The target is the ribosome hibernation promoting factor from Pelagicoccus.

Target sequence: MNRIIISCNHFEITDSIKSFVHMKFRRLFHHYEDMIRIRVELTLDSGKASEKRFQARALIELRGPDIVANAESENAYAALDAIFDKAERQLRHRVRLARHKRERVIHRLRRSARMPRAFRQLLPA

Starting antibody Fv, with the heavy and light chains each numbered sequentially: VH: QVQLVQSGAEVKKPGASVKLSCKASGYEFTYFGLHWVRQAPGQSLEWLGWIDPEDGKTQYSQKFQDRVTITRDTSARTSYMELSSLRSGDTAVYFCARGEYFPDKKESGYWGKGTLVTVSS VL: DIQMTQSPDSLAVSLGERATINCKSSQSLYDILFGGYALAWYQQKPGQPPKVLIYWASKRASGVPDRFSASGSGTDFTLTISSLQAADVAVYYCHQSLQKPLTFGQGTKVEIK

Predicted structure:
């Protein structure tokens, strides 16, 4: 089952690009177990200045809101590196926020520890 | 660790066919293309063709395209190369090699140990 | 097809001295997707598969000693062994991976004088 989908616009995908994307982006699944899919799009726009001629986009499909990362560069691999770094940072931030929110909920439940014993079984140890 | 394990040496007569295997381990088989390259005694390396294990798409050297067939079995993580209508000039060591992983250059240079094919009457 | 031509065909060098191998391609090896040159150098000892030393024209592969260096651009490339050692006796190949069919130079045999 391939949960990483790659598309290239205005040039043909190569073995090296496929290998790079798979090897690099598979690591994002370590950050978020409910990740659905990663879509990576790479576009060559020869009408732009050389430093912007490769455009990369990553769409990280999650149970919650998706993560989108965009970057431009003079070469394909640099653009892919940039969207990976951006996506990784956003994903780590999302995971931290979710954990913090969950910890606040647990803290509030524990502050109201006067609730009946039956409800306490729902609290983590 | 990445390994490409190739089948054993073969002795064939002219006009026969040979089918060699290359079993991959230590990485995701469908993430990398596989190349087949040969080397006749005392000669340079000669590219025969390539396969994408994901979909089975191939490209062949024009010199060999009428005689070479490259296939794969994804469940066995194995590529096969068949060369038909053998002649004495086909005596060589046949290598499989994993495609390059760019720009992570530390993931380059994985070759099988080679399979000697001897064609003699 | 891209033709790869090495010089010299063989080279005898005293231990500790410099060895230099040249490679020319019939057309530029510049890879627009990578932004560099799709040229590698391989070392091959008898009975072994080739071992990559240099890729992208100038980058040493993992575990390759500092005495190996390479440079070049366009169609002209050079491999240098700054201080030849006994372990460096081998045949060296340049290799282009810009386009299929992948092609190799004819090889340069390096020996100790």
């Amino acid at each position: 089952m391939n949960r990483i989908i790659i598309s290239c616009n205005h040039f043909e995908i190569t073995d090296s690009i496929k290998s790079f994307v798979h090897m690099k982006f598979r690591r994002l699944f370590h950050h978020y177990e409910d990740m659905i899919r990663i879509r990576v799009e790479l576009t060559l726009d020869s009408g732009k200045a050389s430093e912007k001629r490769f455009q990369a986009r990553a769409l990280i499909e999650l149970r919650g809101p998706d993560i989108v990362a965009n970057a431009e560069s003079e070469n394909a691999y640099a653009a892919l590196d940039a969207i990976f770094d951006k996506a990784e940072r956003q994903l780590r931030h999302r995971v931290r926020l979710a954990r913090h929110k969950r910890e606040r909920v647990i803290h509030r439940l524990r502050r109201s520890a006067r609730m009946p014993r039956a409800f306490r079984q729902l609290l983590p140890a | 660790q990445v390994q490409l394990v190739q089948s054993g040496a073969e002795v064939k007569k002219p006009g026969a066919s040979v089918k060699l295997s290359c079993k991959a381990s230590g990485y995701e088989f469908t993430y990398f293309g596989l190349h087949w390259v040969r080397q006749a005694p005392g000669q340079s390396l000669e590219w025969l063709g390539w396969i994408d294990p994901e979909d089975g798409k191939t490209q062949y050297s024009q010199k060999f395209q009428d005689r070479v067939t490259i296939t794969r079995d994804t469940s066995a993580r194995t590529s096969y190369m068949e060369l038909s209508s053998l002649r004495s000039g086909d005596t060589a060591v046949y290598f499989c090699a994993r495609g390059e992983y760019f720009p992570d250059k530390k993931e380059s240079g994985y070759w099988g140990k080679g399979t000697l094919v001897t064609v003699s009457s | 097809d891209i033709q790869m031509t090495q010089s010299p065909d063989s080279l005898a060098v005293s231990l500790g001295e410099r060895a230099t191998i040249n490679c020319k391609s019939s057309q530029s090896l510049y890879d627009i997707l990578f932004g560099g040159y799709a040229l590698a150098w391989y070392q091959q000892k008898p009975g072994q598969p080739p071992k990559v030393l240099i890729y992208w024209a100038s980058k040493r592969a993992s575990g390759v000693p500092d005495r190996f260096s390479a440079s070049g651009s366009g169609t002209d490339f050079t491999l240098t062994i700054s201080s030849l050692q006994a372990a460096d006796v081998a045949v060296y190949y340049c290799h282009q991976s810009l386009q299929k069919p992948l092609t190799f130079g004819q090889g340069t045999k390096v020996e100790i004088k």

All structures and effects on binding described here are computed rather than measured, and reflect how a predictive model judges the interface.

The first variant combines heavy Y31→F in CDR-H1 with light F34→G in CDR-L1 and is predicted to strengthen binding. The starting antibody cannot be placed reliably on the target, so there are no earlier contacts to compare. Heavy F31 now lies against the target's helical residues H22, M23 and R26 and makes a backbone hydrogen bond to S19, while light G34 only grazes target N75 and Y77. Removing a hydroxyl may suit the first site, and removing a ring may relieve crowding at the second, but the effects cannot be separated. Both mutations enter the parent sequence, against which the next variant is judged.

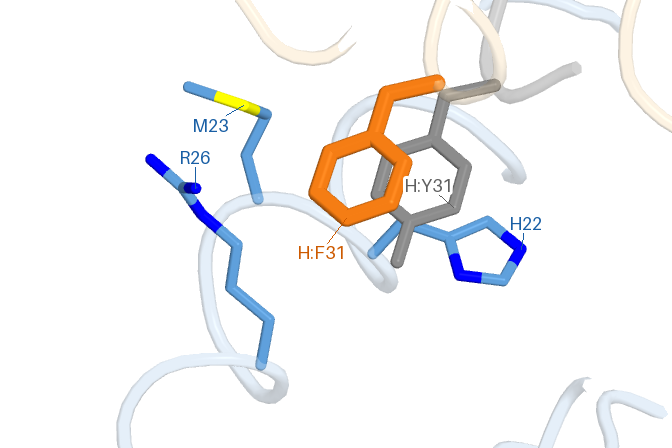
Heavy Y31→F, with the old side chain in gray, the new one in orange and target H22, M23 and R26 in blue. The close-ups each come from a single predicted structure, whose polar contacts are dashed; the text follows the consensus of the predictions, so the two can differ.

With heavy D52→W in CDR-H2, predicted affinity increases sharply. The aspartate forms a salt bridge with target K18, whereas the tryptophan rests against both D15 and K18 on the helix. Heavy E54 also loses its salt bridge to that lysine. A broad ring covering these side chains is apparently worth more than ion pairs, which must compete with water. The mutation is kept.

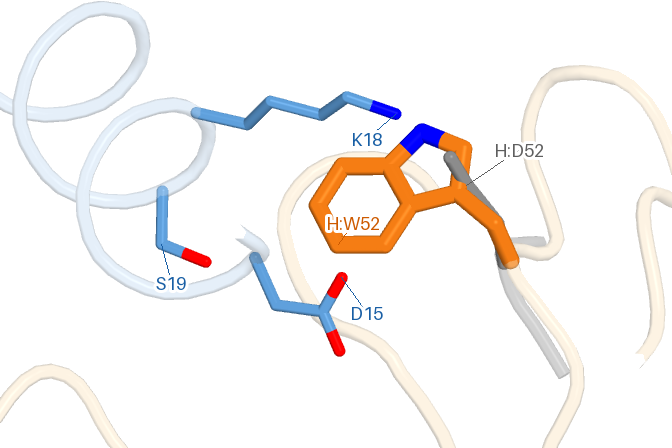
Heavy D52→W beside target D15, K18 and S19.

Pairing heavy F32→H in CDR-H1 with heavy E100→L in CDR-H3 is predicted to destabilize the complex severely. In the parent sequence, the phenylalanine packs against target S19 and M23, and the glutamate just brushes S16. The variant has no dependable binding pose. A more polar ring may be a poor partner for methionine, though either mutation could be responsible, and both are discarded.

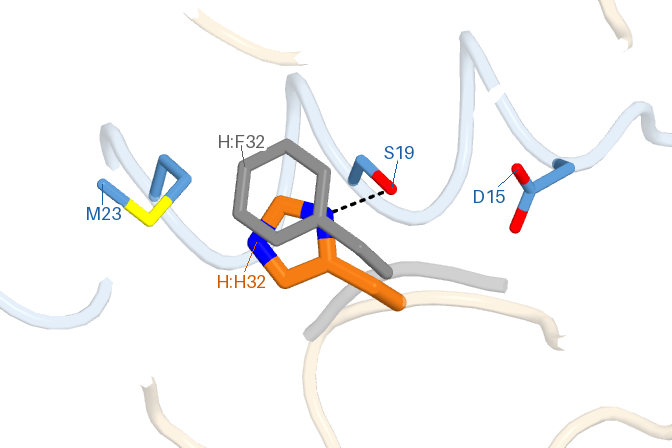
Heavy F32→H with target D15, S19 and M23.

Light L33→F in CDR-L1 leaves predicted affinity about the same. The leucine sits against target F11 and F54, with a main-chain hydrogen bond to A76. Phenylalanine preserves these interactions and extends the packing to target T14, I17 and A76. Light G34 gains a backbone hydrogen bond to target N75, but light Y30 loses its hydrogen bond to target R53. The gains and the loss may offset each other, and the parent sequence is unchanged.

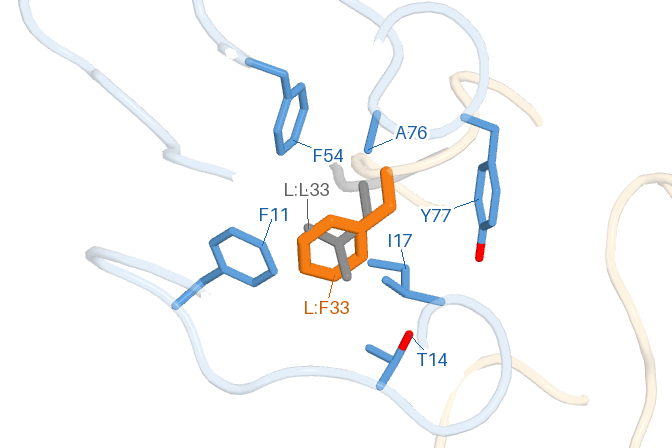
Light L33→F among target F11, T14, I17, F54, A76 and Y77.

At the same position, light L33→I performs on a par with the parent sequence in silico. Isoleucine keeps the leucine's contacts and also reaches target I17, while neighboring light I32 loses touch with target F54. This hydrophobic patch seems to accept several nonpolar shapes. The mutation is not adopted.

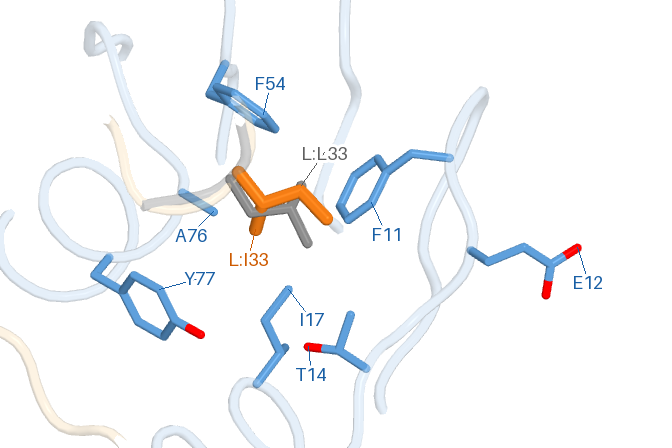
Light L33→I near target F11, I17, F54 and A76.

Heavy W52→D together with heavy Y101→P in CDR-H3 is predicted to weaken binding. The reversion gives up the tryptophan's packing and restores the salt bridges from heavy D52 and E54 to target K18. Proline retains the tyrosine's contacts with target S19 and F20 but falls short of M23. Elsewhere, heavy E100 gains a backbone hydrogen bond to target S16, and light I32 parts from target F54. The result agrees with the earlier preference for tryptophan, although the proline may contribute. Neither mutation is retained.

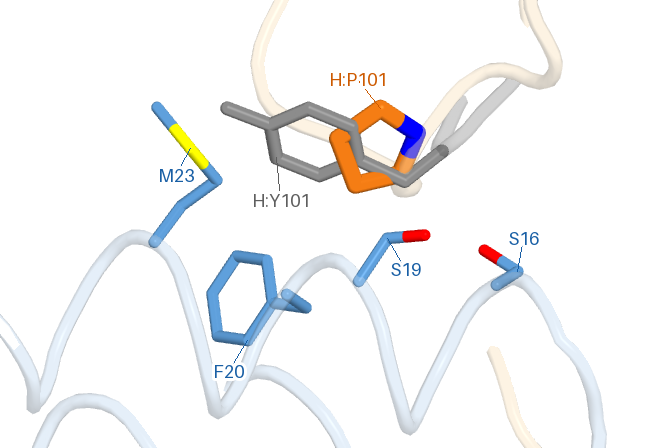
Heavy Y101→P alongside target S16, S19, F20 and M23.

Light L33→P is predicted to stabilize the complex. Proline keeps the leucine's packing against target F11 and F54 and its main-chain bond to A76, and adds I17. Isoleucine has the same partners without any benefit, so these contacts alone do not explain the gain. One possibility is that proline, by restricting the backbone, holds CDR-L1 in a suitable shape. CDR-H3 also rearranges: heavy Y101 leaves target S19, F20 and M23, and heavy F102 settles onto target S16, S19 and F20. This variant becomes the parent sequence.

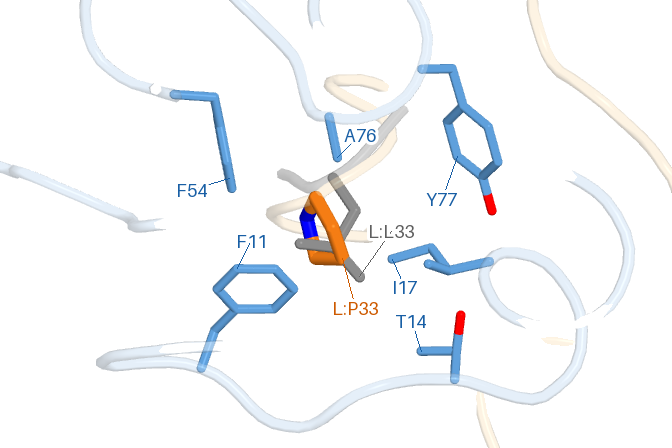
Light L33→P with target F11, T14, I17, F54, A76 and Y77.

With heavy F32→S, predicted affinity decreases. Where the ring lies across target S19 and M23, serine makes only a glancing contact with S19, and heavy W50 loses its hydrogen bond to target D15. A small polar side chain probably leaves this part of the helix poorly covered. The phenylalanine stays.

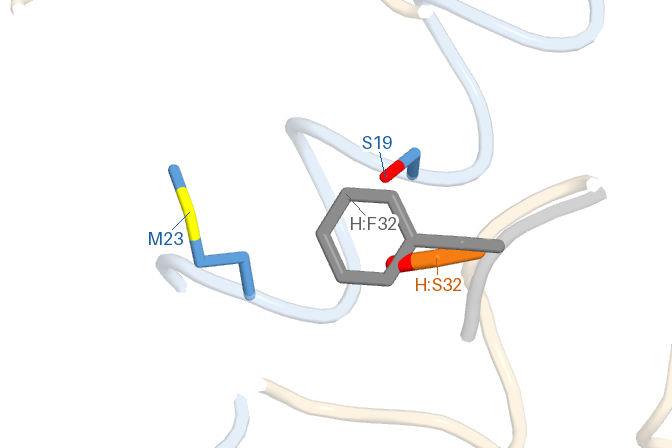
Heavy F32→S next to target S19 and M23.

Heavy F102→Y in CDR-H3 has little effect on predicted binding. The tyrosine still touches target S16 but exchanges S19 and F20 for Y77. A close approach between two negative residues, heavy D104 and target D81, also disappears. The new contact and reduced repulsion may simply balance the lost packing, and the mutation is not carried forward.

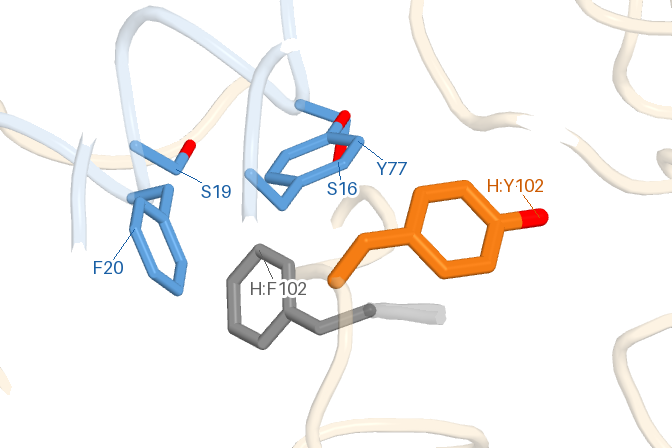
Heavy F102→Y amid target S16, S19, F20 and Y77.

The light G34→N variant roughly matches the parent sequence in silico. Glycine scarcely meets target N75 and Y77, whereas asparagine hydrogen-bonds to T14 and Y77 and packs against T14. Heavy Y101 takes over target S19 and F20 from heavy F102, and heavy D104 is no longer close to target D81. The new hydrogen bonds may only repay the cost of stripping water from the amide. Glycine remains.

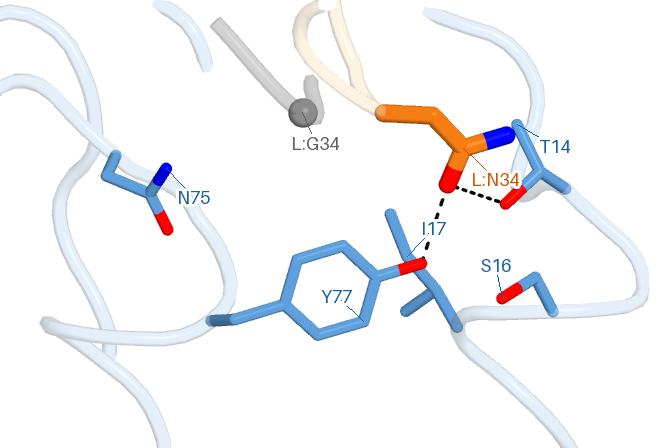
Light G34→N near target T14, S16, I17, N75 and Y77.

Heavy F31→A is predicted to weaken binding. Alanine preserves the backbone hydrogen bond to target S19 and still touches M23, but it cannot reach H22 or R26. Because the backbone interaction survives, the ring's wider coverage of the helix is the likely source of the difference. The parent sequence keeps heavy F31.

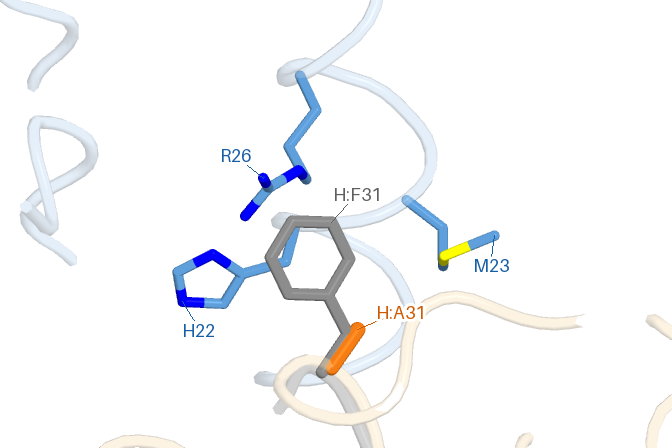
Heavy F31→A facing target H22, M23 and R26.

A variant carrying heavy W50→L in CDR-H2 and light G34→L underperforms in silico. The tryptophan both packs against and hydrogen-bonds to target D15, while its replacement makes no lasting contact. Light L34 rests on target Y77, which glycine only skims. Heavy H35 gains a hydrogen bond to target D15, and heavy E54 bonds to and packs against target N2. However, heavy E28 loses its salt bridge and packing with target R26, and heavy F102 leaves target S16. Loss of the indole is a plausible cause, but it is not tested alone. Both mutations are dropped.

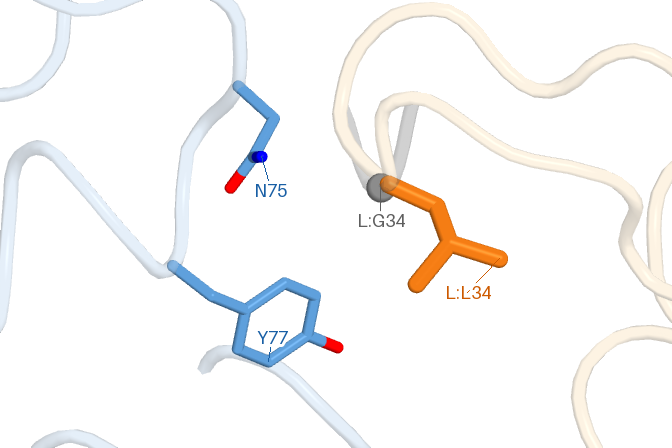
Light G34→L beside target N75 and Y77.

When heavy F31→N is combined with heavy W52→N, predicted affinity decreases steeply. In the parent sequence, the phenylalanine covers target H22, M23 and R26 and the tryptophan covers D15 and K18. With small amides in their place, the antibody can no longer be positioned with confidence. This fits the earlier signs that both rings anchor it to the helix, although the share of each is unknown. The variant is set aside.

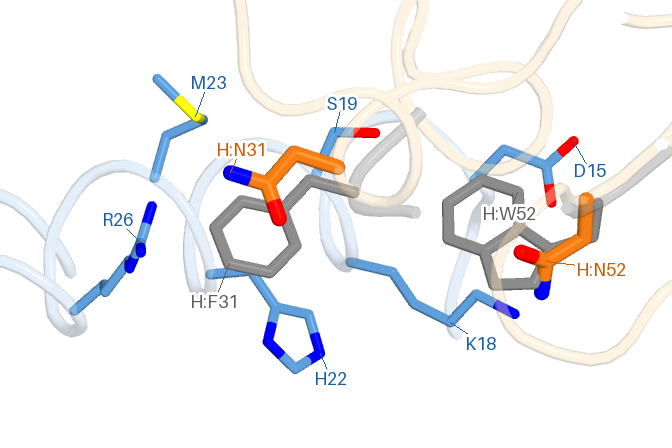
Heavy F31→N and heavy W52→N, laid onto the pose of the parent sequence, with target D15, K18, S19, H22, M23 and R26.

Heavy E28→T in CDR-H1 leaves the predicted stability of the complex essentially unchanged. Glutamate packs against target R26 and forms a salt bridge with it, and threonine offers a hydrogen bond instead. A neutral polar partner seems to serve this arginine about as well as a charged one. The glutamate is retained.

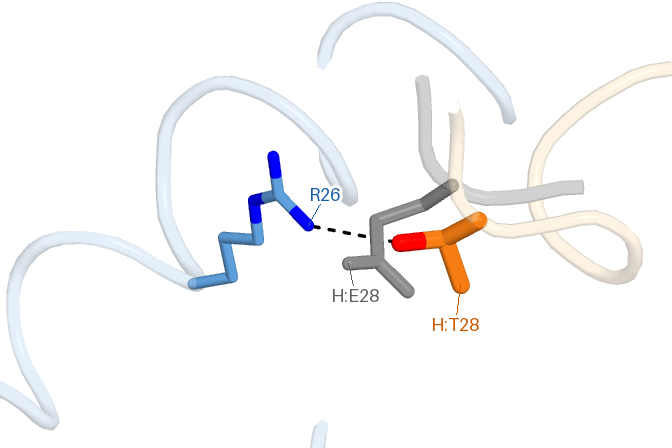
Heavy E28→T next to target R26.

The best design overall carries heavy Y31→F, heavy D52→W, light L33→P and light F34→G. It far outperforms the starting antibody in silico, and its interface is predicted with confidence.

Final sequence: VH: QVQLVQSGAEVKKPGASVKLSCKASGYEFTFFGLHWVRQAPGQSLEWLGWIWPEDGKTQYSQKFQDRVTITRDTSARTSYMELSSLRSGDTAVYFCARGEYFPDKKESGYWGKGTLVTVSS VL: DIQMTQSPDSLAVSLGERATINCKSSQSLYDIPGGGYALAWYQQKPGQPPKVLIYWASKRASGVPDRFSASGSGTDFTLTISSLQAADVAVYYCHQSLQKPLTFGQGTKVEIK

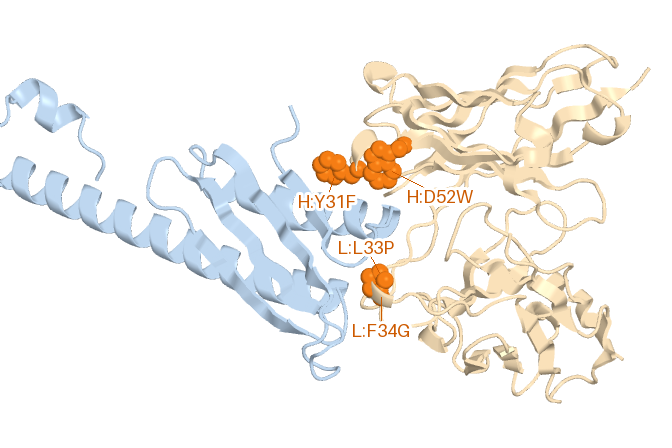
The whole final complex, with the target in pale blue, the antibody in pale orange and the side chains that differ from the start as orange spheres.

Against this target, the predictions favor aromatic coverage of the helix running from D15 to R26. Heavy F31 spans target H22, M23 and R26, heavy F32 covers target S19 and M23, and heavy W52 lies over target D15 and K18, where it is preferred to a salt-bridging aspartate. Heavy W50 appears worth keeping for its hydrogen bond and packing with target D15, though it is changed only alongside another mutation. Heavy position 102 accepts phenylalanine or tyrosine, and heavy position 28 accepts glutamate or threonine opposite target R26.

At the hydrophobic patch formed by target F11, I17 and F54, the predictions favor proline at light position 33 over leucine, isoleucine or phenylalanine, all of which keep the main-chain bond to target A76. Glycine suffices at light position 34, where asparagine does about as well. The changes to avoid are those that replace the aromatic side chains at heavy positions 31, 32 and 52 with small or polar ones, and extra hydrogen bonds or salt bridges should not be assumed to raise predicted affinity.